# Designing a minibinder for a fatty acid-binding protein

The target is a fatty acid-binding protein from Acariformes.

Target sequence: MVQFEGKYQLESSENFDEFLKELGVGFILRNLAKTTKPTIEVVKDGDYWVIKTHTSLKTTEIRFKIDEEFDESRMDGKTVKTVVVMDGDNTMVQTQKGDKEVKIIREFSETHLKTTCIVGEITSVRVYKRSV

Starting binder sequence: EDLEELVQLIIRIFEELSETDDEEVQDALFEALREVLRRAVRLVRRGPPAVRRDFRQLLEIGIENFGDRLKEIIKEVLKQ

Folding the sequences together gives this model.
């Protein structure tokens, strides 16, 4: 069974600027996202999962139960209804139900976290290496 | 004057500030930041409202990390 909990360092990022642009994030905050390298921290707290995104300048998080809708605050300043479901033994699928549907697919392995972000026809892939 | 280049300089200065405990280095970084902000604010004021809001969000992140020292620089720059 794959361990989800841990810390993951950004190893590669493709097309993330276009993904953020499609969400309506302005060019200034997109430049911040381009230049700061996040670390992802995943923690299980009882029935809740917590996924934190750390940068040198900011830490954000989501806290959720699988299959249970919650309110998520996004980088574009909007709050959207979100649900996270399991897909098999190693994948979390996050769906944000805003003006545009957004999917964030997190595939966990012993060594990496592959995050695929999808909105409209834009797909961004970010791969993180497990550090602990 | 290119706003994107000035924004990139601001972000780099923020990151360098977050990585140093050396007070002399911090002083030099804040002085550089003052000048870059002065130039950036001039361009932002002429820009569309969306750019001004976007820039304000960047400044709020800076204030969360660097506190009163950055607040005072921003106040001074905005008086210009």
């Amino acid at each position: 069974m794959v361990q989800f909990e841990g810390k993951y360092q950004l190893e590669s990022s493709e097309n993330f600027d276009e993904f953020l642009k499609e969400l309506g994030v302005g060019f200034i905050l997109r430049n911040l996202a381009k230049t700061t390298k996040p670390t992802i921290e995943v923690v299980k707290d009882g029935d809740y999962w917590v996924i934190k995104t750390h940068t040198s300048l900011k830490t954000t998080e989501i806290r959720f139960k699988i299959d249970e809708e919650f309110d998520e605050s996004r980088m574009d300043g909007k709050t959207v209804k979100t649900v996270v479901v399991m897909d098999g033994d190693n994948t979390m699928v996050q769906t944000q139900k805003g003006d545009k549907e957004v999917k964030i697919i997190r595939e966990f392995s012993e060594t990496h976290l592959k995050t695929t972000c999808i909105v409209g026809e834009i797909t961004s892939v970010r791969v993180y290496k497990r550090s602990v | 004057e290119d706003l994107e280049e000035l924004v990139q300089l601001i972000i780099r200065i923020f990151e360098e500030l977050s990585e140093t405990d050396d007070e002399e280095v911090q002083d030099a970084l804040f002085e550089a930041l003052r000048e870059v902000l002065r130039r950036a604010v001039r361009l932002v004021r002429r820009g569309p409202p969306a750019v001004r809001r976007d820039f304000r969000q960047l400044l709020e992140i800076g204030i969360e990390n660097f506190g009163d020292r950055l607040k005072e620089i921003i106040k001074e720059v905005l008086k210009q």

Every structure and binding outcome here is predicted by computation rather than measured.

## L3V and L58I

Q: What happens with valine at binder position 3 in helix 1 and isoleucine at 58 in helix 3?

A: The pair is predicted to impair binding severely, so the starting design remains the incumbent, the best so far. V3 still meets the target's F27 and I58 its I28, but the binder loses hydrogen bonds from E4 to target N31 and from D54 to the target's F27 backbone. Branching closer to the backbone may fit poorly, though neither mutation can be singled out.

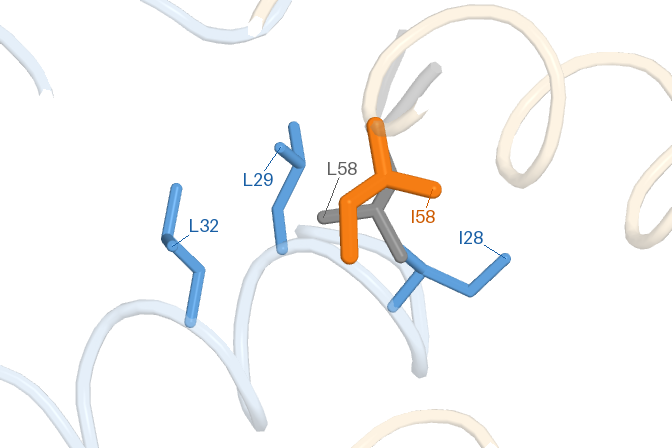
L58I beside target I28, L29 and L32, with the old side chain gray, the new one orange and target residues blue. Only one of the repeated predictions is pictured each time, with dashes for its possible hydrogen bonds; the text counts only contacts that most of the models share.

## V51F

Q: How does phenylalanine fare at position 51 in binder helix 3?

A: The modelled interface deteriorates sharply, and V51 stays. The ring touches the target's F27, as valine does, while binder D54 shifts from target G26 toward L29 and loses hydrogen bonds to the F27 and I28 backbone. The site may have little room for a ring.

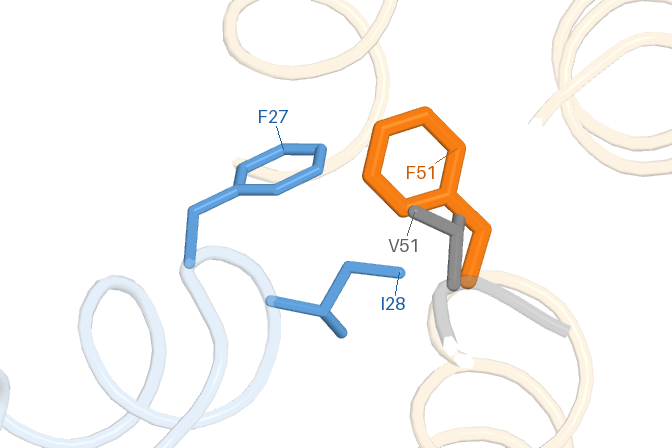
V51F with target F27 and I28.

## V7W and F14L

Q: What if helix 1 takes tryptophan at 7 and leucine at 14?

A: This variant is expected to reduce affinity greatly and is dropped. In the incumbent, V7 rests against the target's I28 and F14 against its L57; the variant cannot be placed reliably on the target. Crowding at 7 or lost hydrophobic surface at 14 could be responsible.

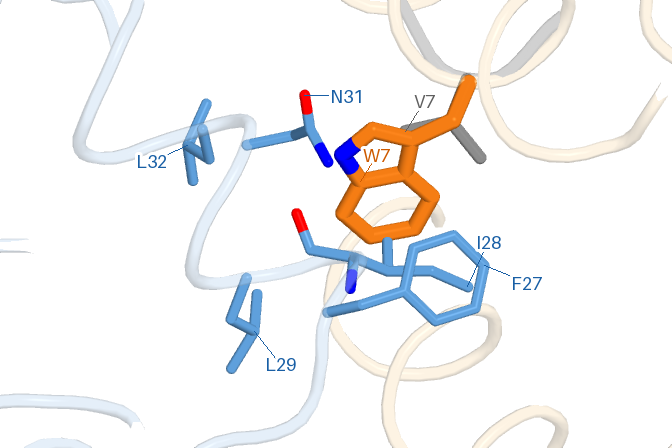
V7W, overlaid on the incumbent's pose, near target F27, I28, N31 and L32.

## E15M

Q: What does methionine do in place of glutamate 15 in helix 1?

A: E15M is predicted to improve binding and becomes the incumbent. Glutamate contacts the target's T36; methionine keeps that contact and also reaches target L57. A flexible, nonpolar chain probably suits this leucine better than a charge does. Binder D54 loses the same backbone hydrogen bonds as with V51F, so their loss alone is unlikely to explain that setback.

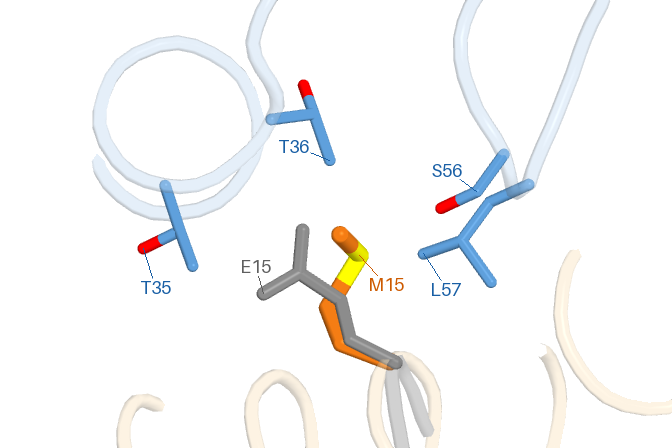
E15M with target T35, T36, S56 and L57.

## E60Q

Q: Does removing the charge at position 60 in helix 3 matter?

A: The modelled interface is essentially unchanged, and E60 is kept. Neither side chain makes lasting contact with the target, which probably explains the indifference.

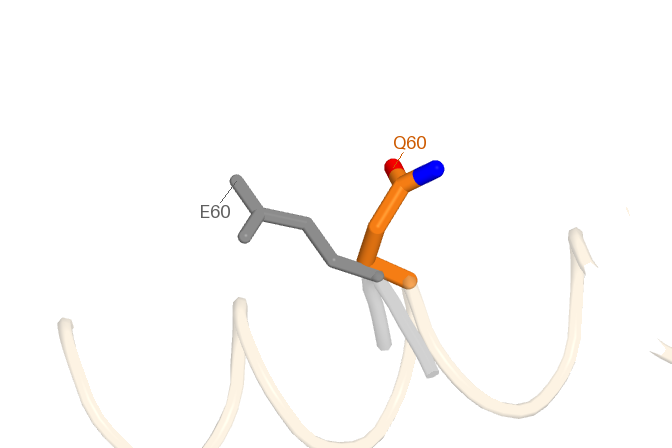
E60Q, with no target residue close enough to draw.

## F14W and L58E

Q: What comes of tryptophan at 14 in helix 1 with glutamate at 58 in helix 3?

A: Together they are predicted to impair binding heavily, and the incumbent holds. W14 leaves the target's L57 for I28. Where leucine simply leans on I28, E58 hydrogen-bonds to the target backbone from G26 through L29. Binder E4 trades its hydrogen bond to target N31 for a salt bridge with K34. The binder appears to shift, and the new polar contacts may not repay the disturbed hydrophobic fit.

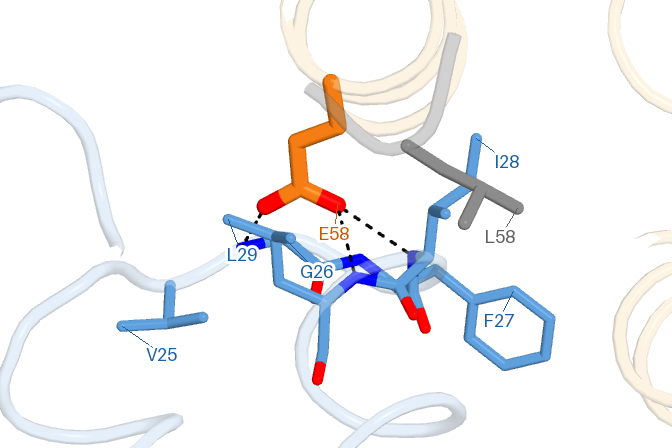
L58E near target G26, F27, I28 and L29, with the old binder overlaid on the new pose.

## N65Y

Q: How does tyrosine compare with asparagine at 65 in helix 3?

A: N65Y is expected to reduce affinity substantially, so N65 remains. Both residues touch the target's L57 and hydrogen-bond to its backbone, leaving the drop unexplained by the contacts.

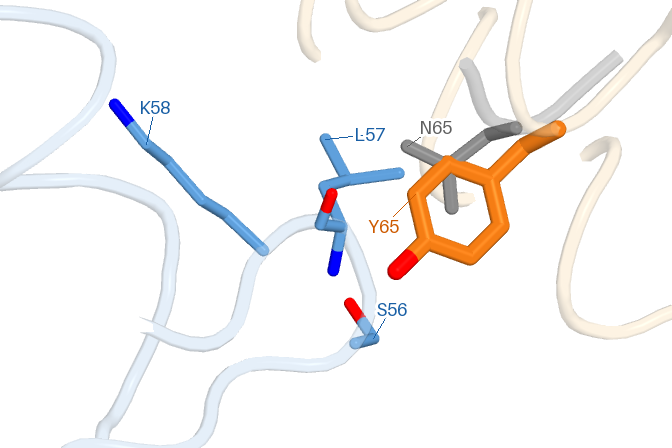
N65Y beside target S56, L57 and K58.

## F55D and Q57A

Q: What follows from aspartate at 55 and alanine at 57 in helix 3?

A: The modelled interface deteriorates drastically, and both mutations are discarded. The incumbent's F55 lies against target I28 and its Q57 against target L29, but the variant finds no dependable binding position. Putting a charge by one hydrophobic residue and withdrawing cover from the next could each hurt.

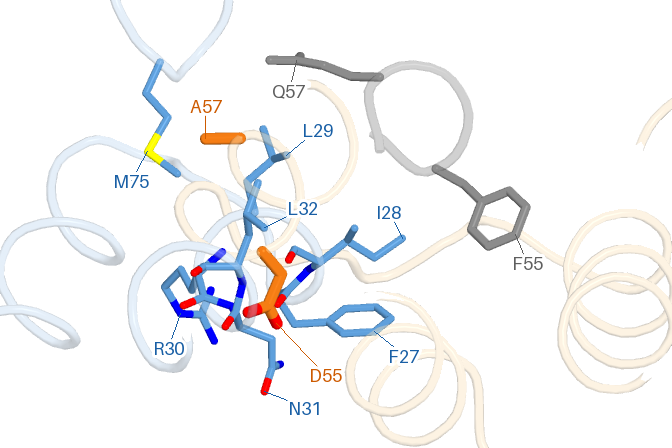
F55D and Q57A, overlaid on the incumbent's pose, near target F27, I28, L29 and L32.

## E4R and F14Y

Q: What is the effect of arginine at 4 and tyrosine at 14 in helix 1?

A: Predicted binding hardly moves, and the incumbent stays. R4 keeps glutamate's contact with the target's F27 but gives up the hydrogen bond to N31. Y14 meets target L57 as phenylalanine does, plausibly because the rings are so alike. Both mutations seem tolerated, although their effects could cancel.

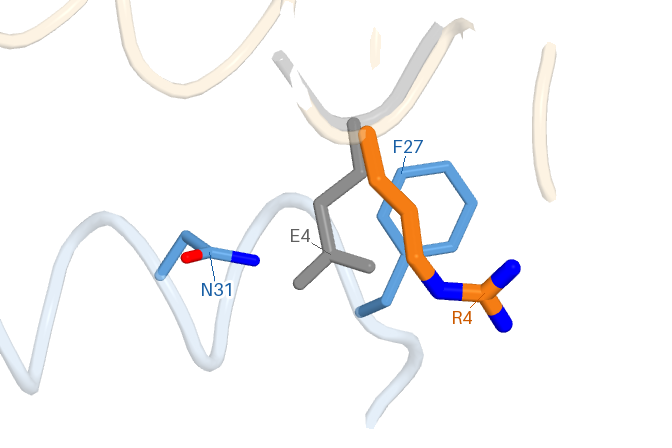
E4R with target F27 and N31.

## V51F alongside M15

Q: How does phenylalanine at 51 behave with M15 in place?

A: It is again predicted to impair binding, though less steeply, and is not kept. Valine sits against the target's F27, whereas the ring only grazes F27 and I28. New contacts from binder E4 to target K34 and binder M15 to target T35 do not compensate. Both backgrounds suggest that the smaller residue fits better.

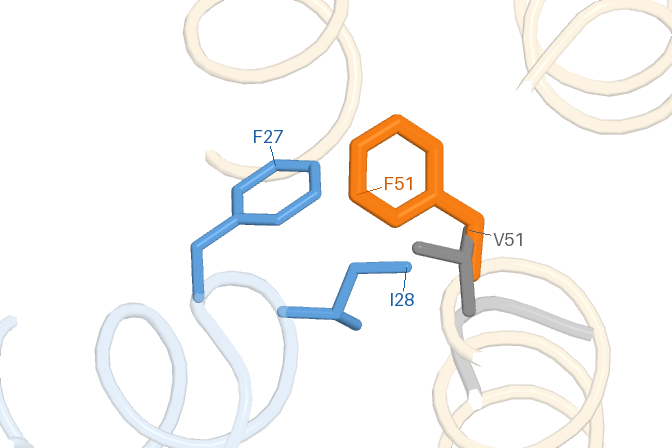
V51F in the M15 design, with target F27 and I28.

## E4F

Q: What about an aromatic ring at position 4 in helix 1?

A: The modelled interface deteriorates, so E4 stays. F4 still touches the target's F27 and N31, but cannot hydrogen-bond to N31, and binder Q8 loses its own bond to that residue. Since the arginine variant tolerates losing the bond from position 4, the disturbance to Q8 may matter more.

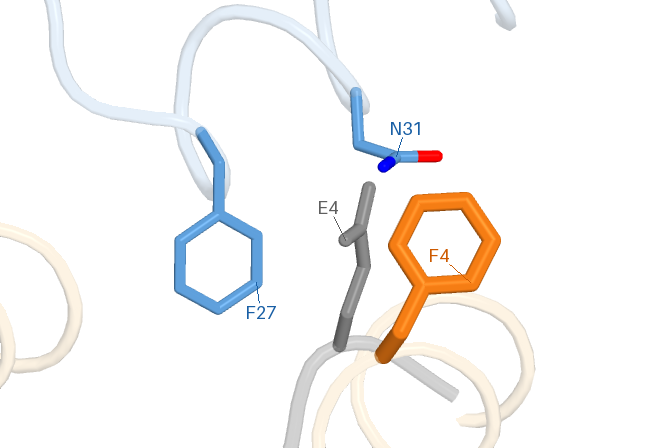
E4F with target F27 and N31.

## Q8N

Q: Does shortening the amide side chain at 8 in helix 1 change anything?

A: Q8N is expected to leave affinity about the same, and Q8 is retained. Asparagine preserves the hydrogen bond to the target's N31, so either length seems adequate. Elsewhere, binder L58 gains contact with target L32 while binder V51 loses target F27.

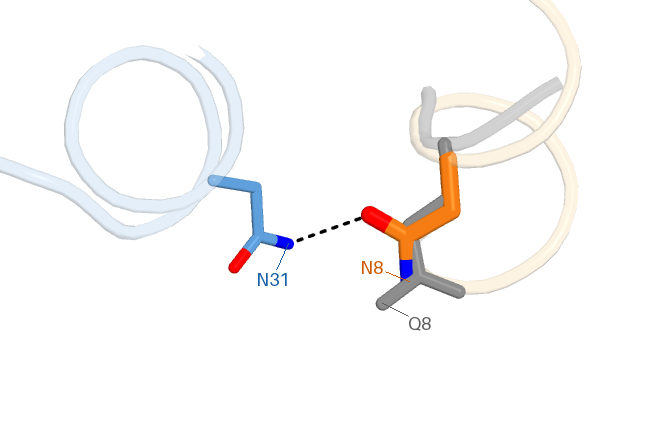
Q8N with target N31.

## I11L and Q57Y

Q: How do leucine at 11 in helix 1 and tyrosine at 57 in helix 3 perform?

A: The pair is expected to enhance affinity, making this variant the incumbent. L11 touches the target's N31, L32 and T35, just as isoleucine does. Y57 keeps glutamine's contact with target L29 and extends to target K58, which also gains a salt bridge with binder E64. Binder M15 moves from target T36 to T35. The broad ring may cover leucine and the lysine's nonpolar stem well, but the credit cannot be divided between the mutations.

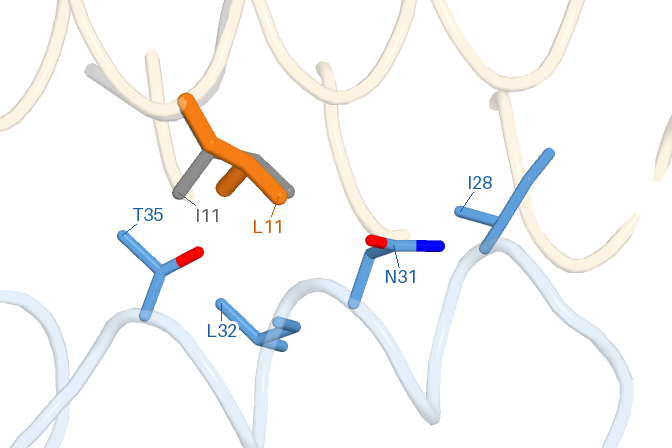
I11L among target I28, N31, L32 and T35.

## L58Q

Q: What does glutamine do at binder position 58 in helix 3?

A: L58Q is predicted to impair binding profoundly and is set aside. Leucine nestles against the target's I28; with glutamine, the complex has no trustworthy arrangement. This single mutation suggests that the site needs a nonpolar side chain, in keeping with the L58E variant. The L58I variant hints that shape counts too.

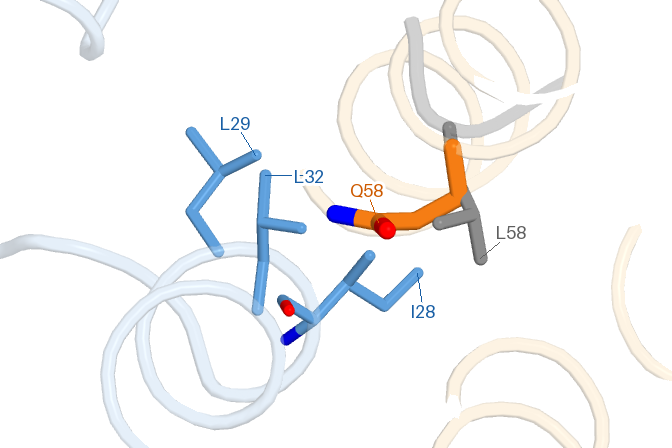
L58Q, overlaid on the incumbent's pose, near target I28, L29 and L32.

## D54W and Y57E

Q: What if helix 3 carries tryptophan at 54 and glutamate at 57?

A: A large reduction in affinity is expected, and the incumbent stands. Its D54 touches target I28 and L29, and its Y57 spans target L29 and K58, whereas the variant's placement is uncertain. Tryptophan may be too bulky, or glutamate a poor substitute for the ring despite the nearby lysine.

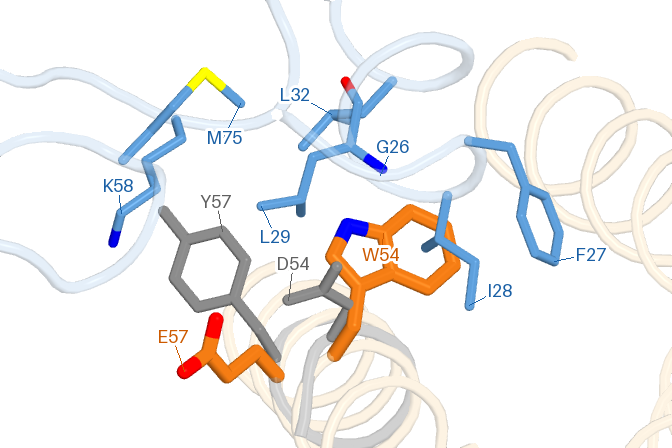
D54W and Y57E, overlaid on the incumbent's pose, near target F27, I28, L29 and K58.

## E4I

Q: How does isoleucine fare at position 4 in helix 1?

A: The modelled interface holds roughly steady, and E4 is kept. I4 maintains contact with the target's F27 and forfeits the hydrogen bond to N31. As with arginine, that particular bond looks dispensable.

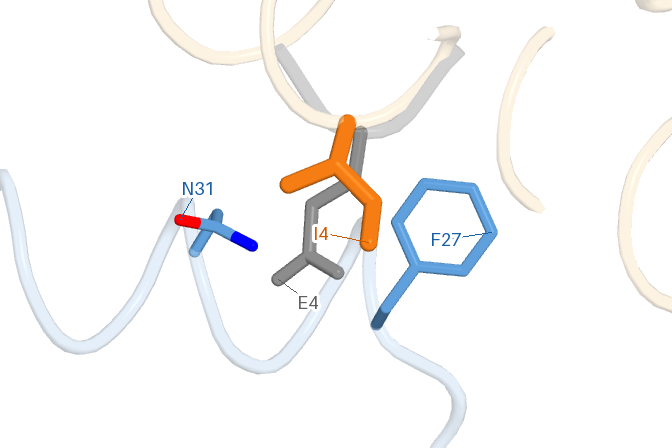
E4I with target F27 and N31.

## I61F

Q: What happens when phenylalanine replaces isoleucine 61 in helix 3?

A: The modelled interface deteriorates markedly, so I61 stays. Isoleucine touches the target's L57 and K58; the ring keeps L57 but exchanges K58 for L32, which binder Y57 now also meets. The extra bulk may disrupt a close fit against the target's loop.

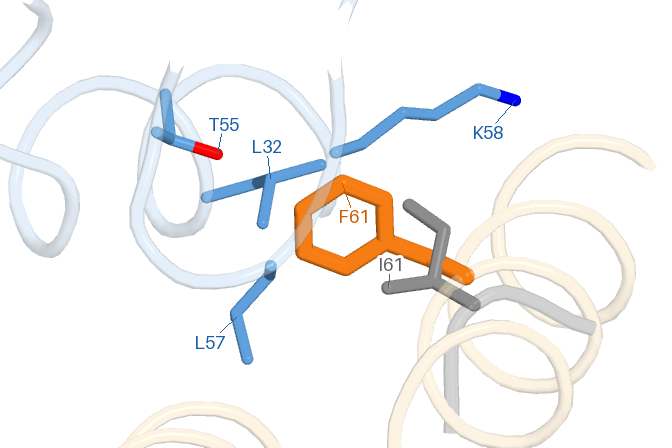
I61F among target L32, T55, L57 and K58.

## L3M and F66R

Q: What results from methionine at 3 in helix 1 and arginine at 66 in helix 3?

A: This combination is predicted to impair binding and is not adopted. M3 retains leucine's contact with the target's F27. F66 only brushes target L57, and R66 is similarly marginal beside S56 and L57. Such similar contacts do not reveal the cause.

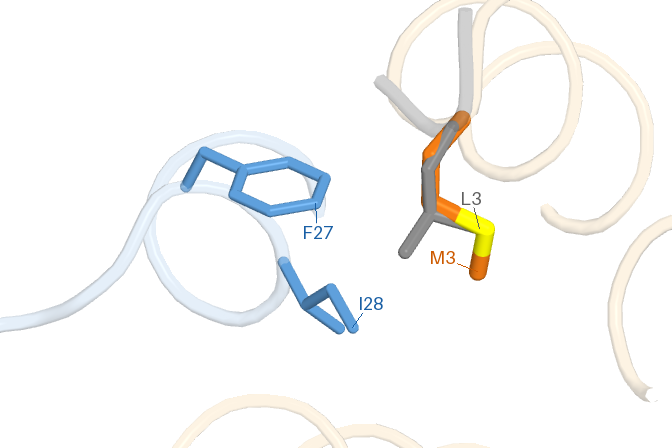
L3M with target F27 and I28.

## The resulting design

The best design overall carries I11L, E15M and Q57Y. It is predicted to bind better than the starting design, with a confidently modelled interface.

Final binder sequence: EDLEELVQLILRIFMELSETDDEEVQDALFEALREVLRRAVRLVRRGPPAVRRDFRYLLEIGIENFGDRLKEIIKEVLKQ

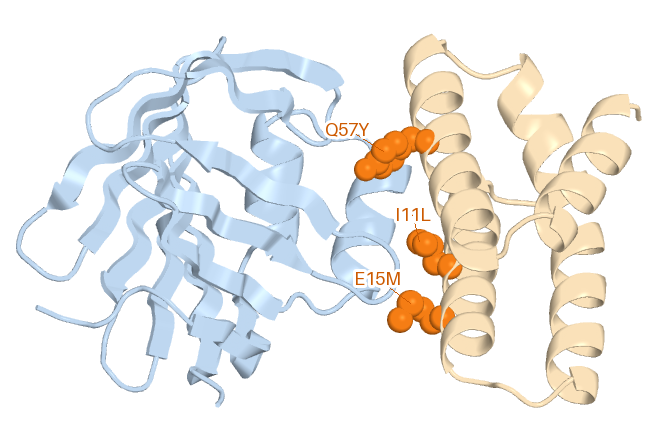
The whole final complex, with the target pale blue, the binder pale orange and side chains that differ from the start as orange spheres.

## What this target wants from a binder

The predictions favor well-fitted hydrophobic cover, supplied by binder helices 1 and 3, over the target's helical stretch from F27 to T35 and its loop at L57 and K58. Binder L3 meets target F27, while V7, F55 and L58 surround target I28, with leucine at 58 the best-supported requirement. Binder F14, M15 and I61 gather around target L57, where methionine at 15 is the only gain isolated to a single mutation. Leucine at 11, against target L32, and tyrosine at 57, across target L29 and K58, are favored as a pair.

Among the binder's polar residues, the models support an amide at 8 for target N31 and asparagine at 65 for the target's L57 backbone. They also retain D54 beside target I28 and L29, and E64 opposite target K58, though neither is tested alone. Binder position 60 accepts glutamine, and position 4 tolerates isoleucine and probably arginine.

The predictions disfavor polar residues at binder position 58, phenylalanine at 4, 51 or 61, and tyrosine at 65. Tryptophan at 7, 14 or 54 and aspartate at 55 also warrant caution, although each appears only with a second mutation. Throughout, the models favor side chains that extend the existing fit over bulk or extra hydrogen bonds that rearrange it.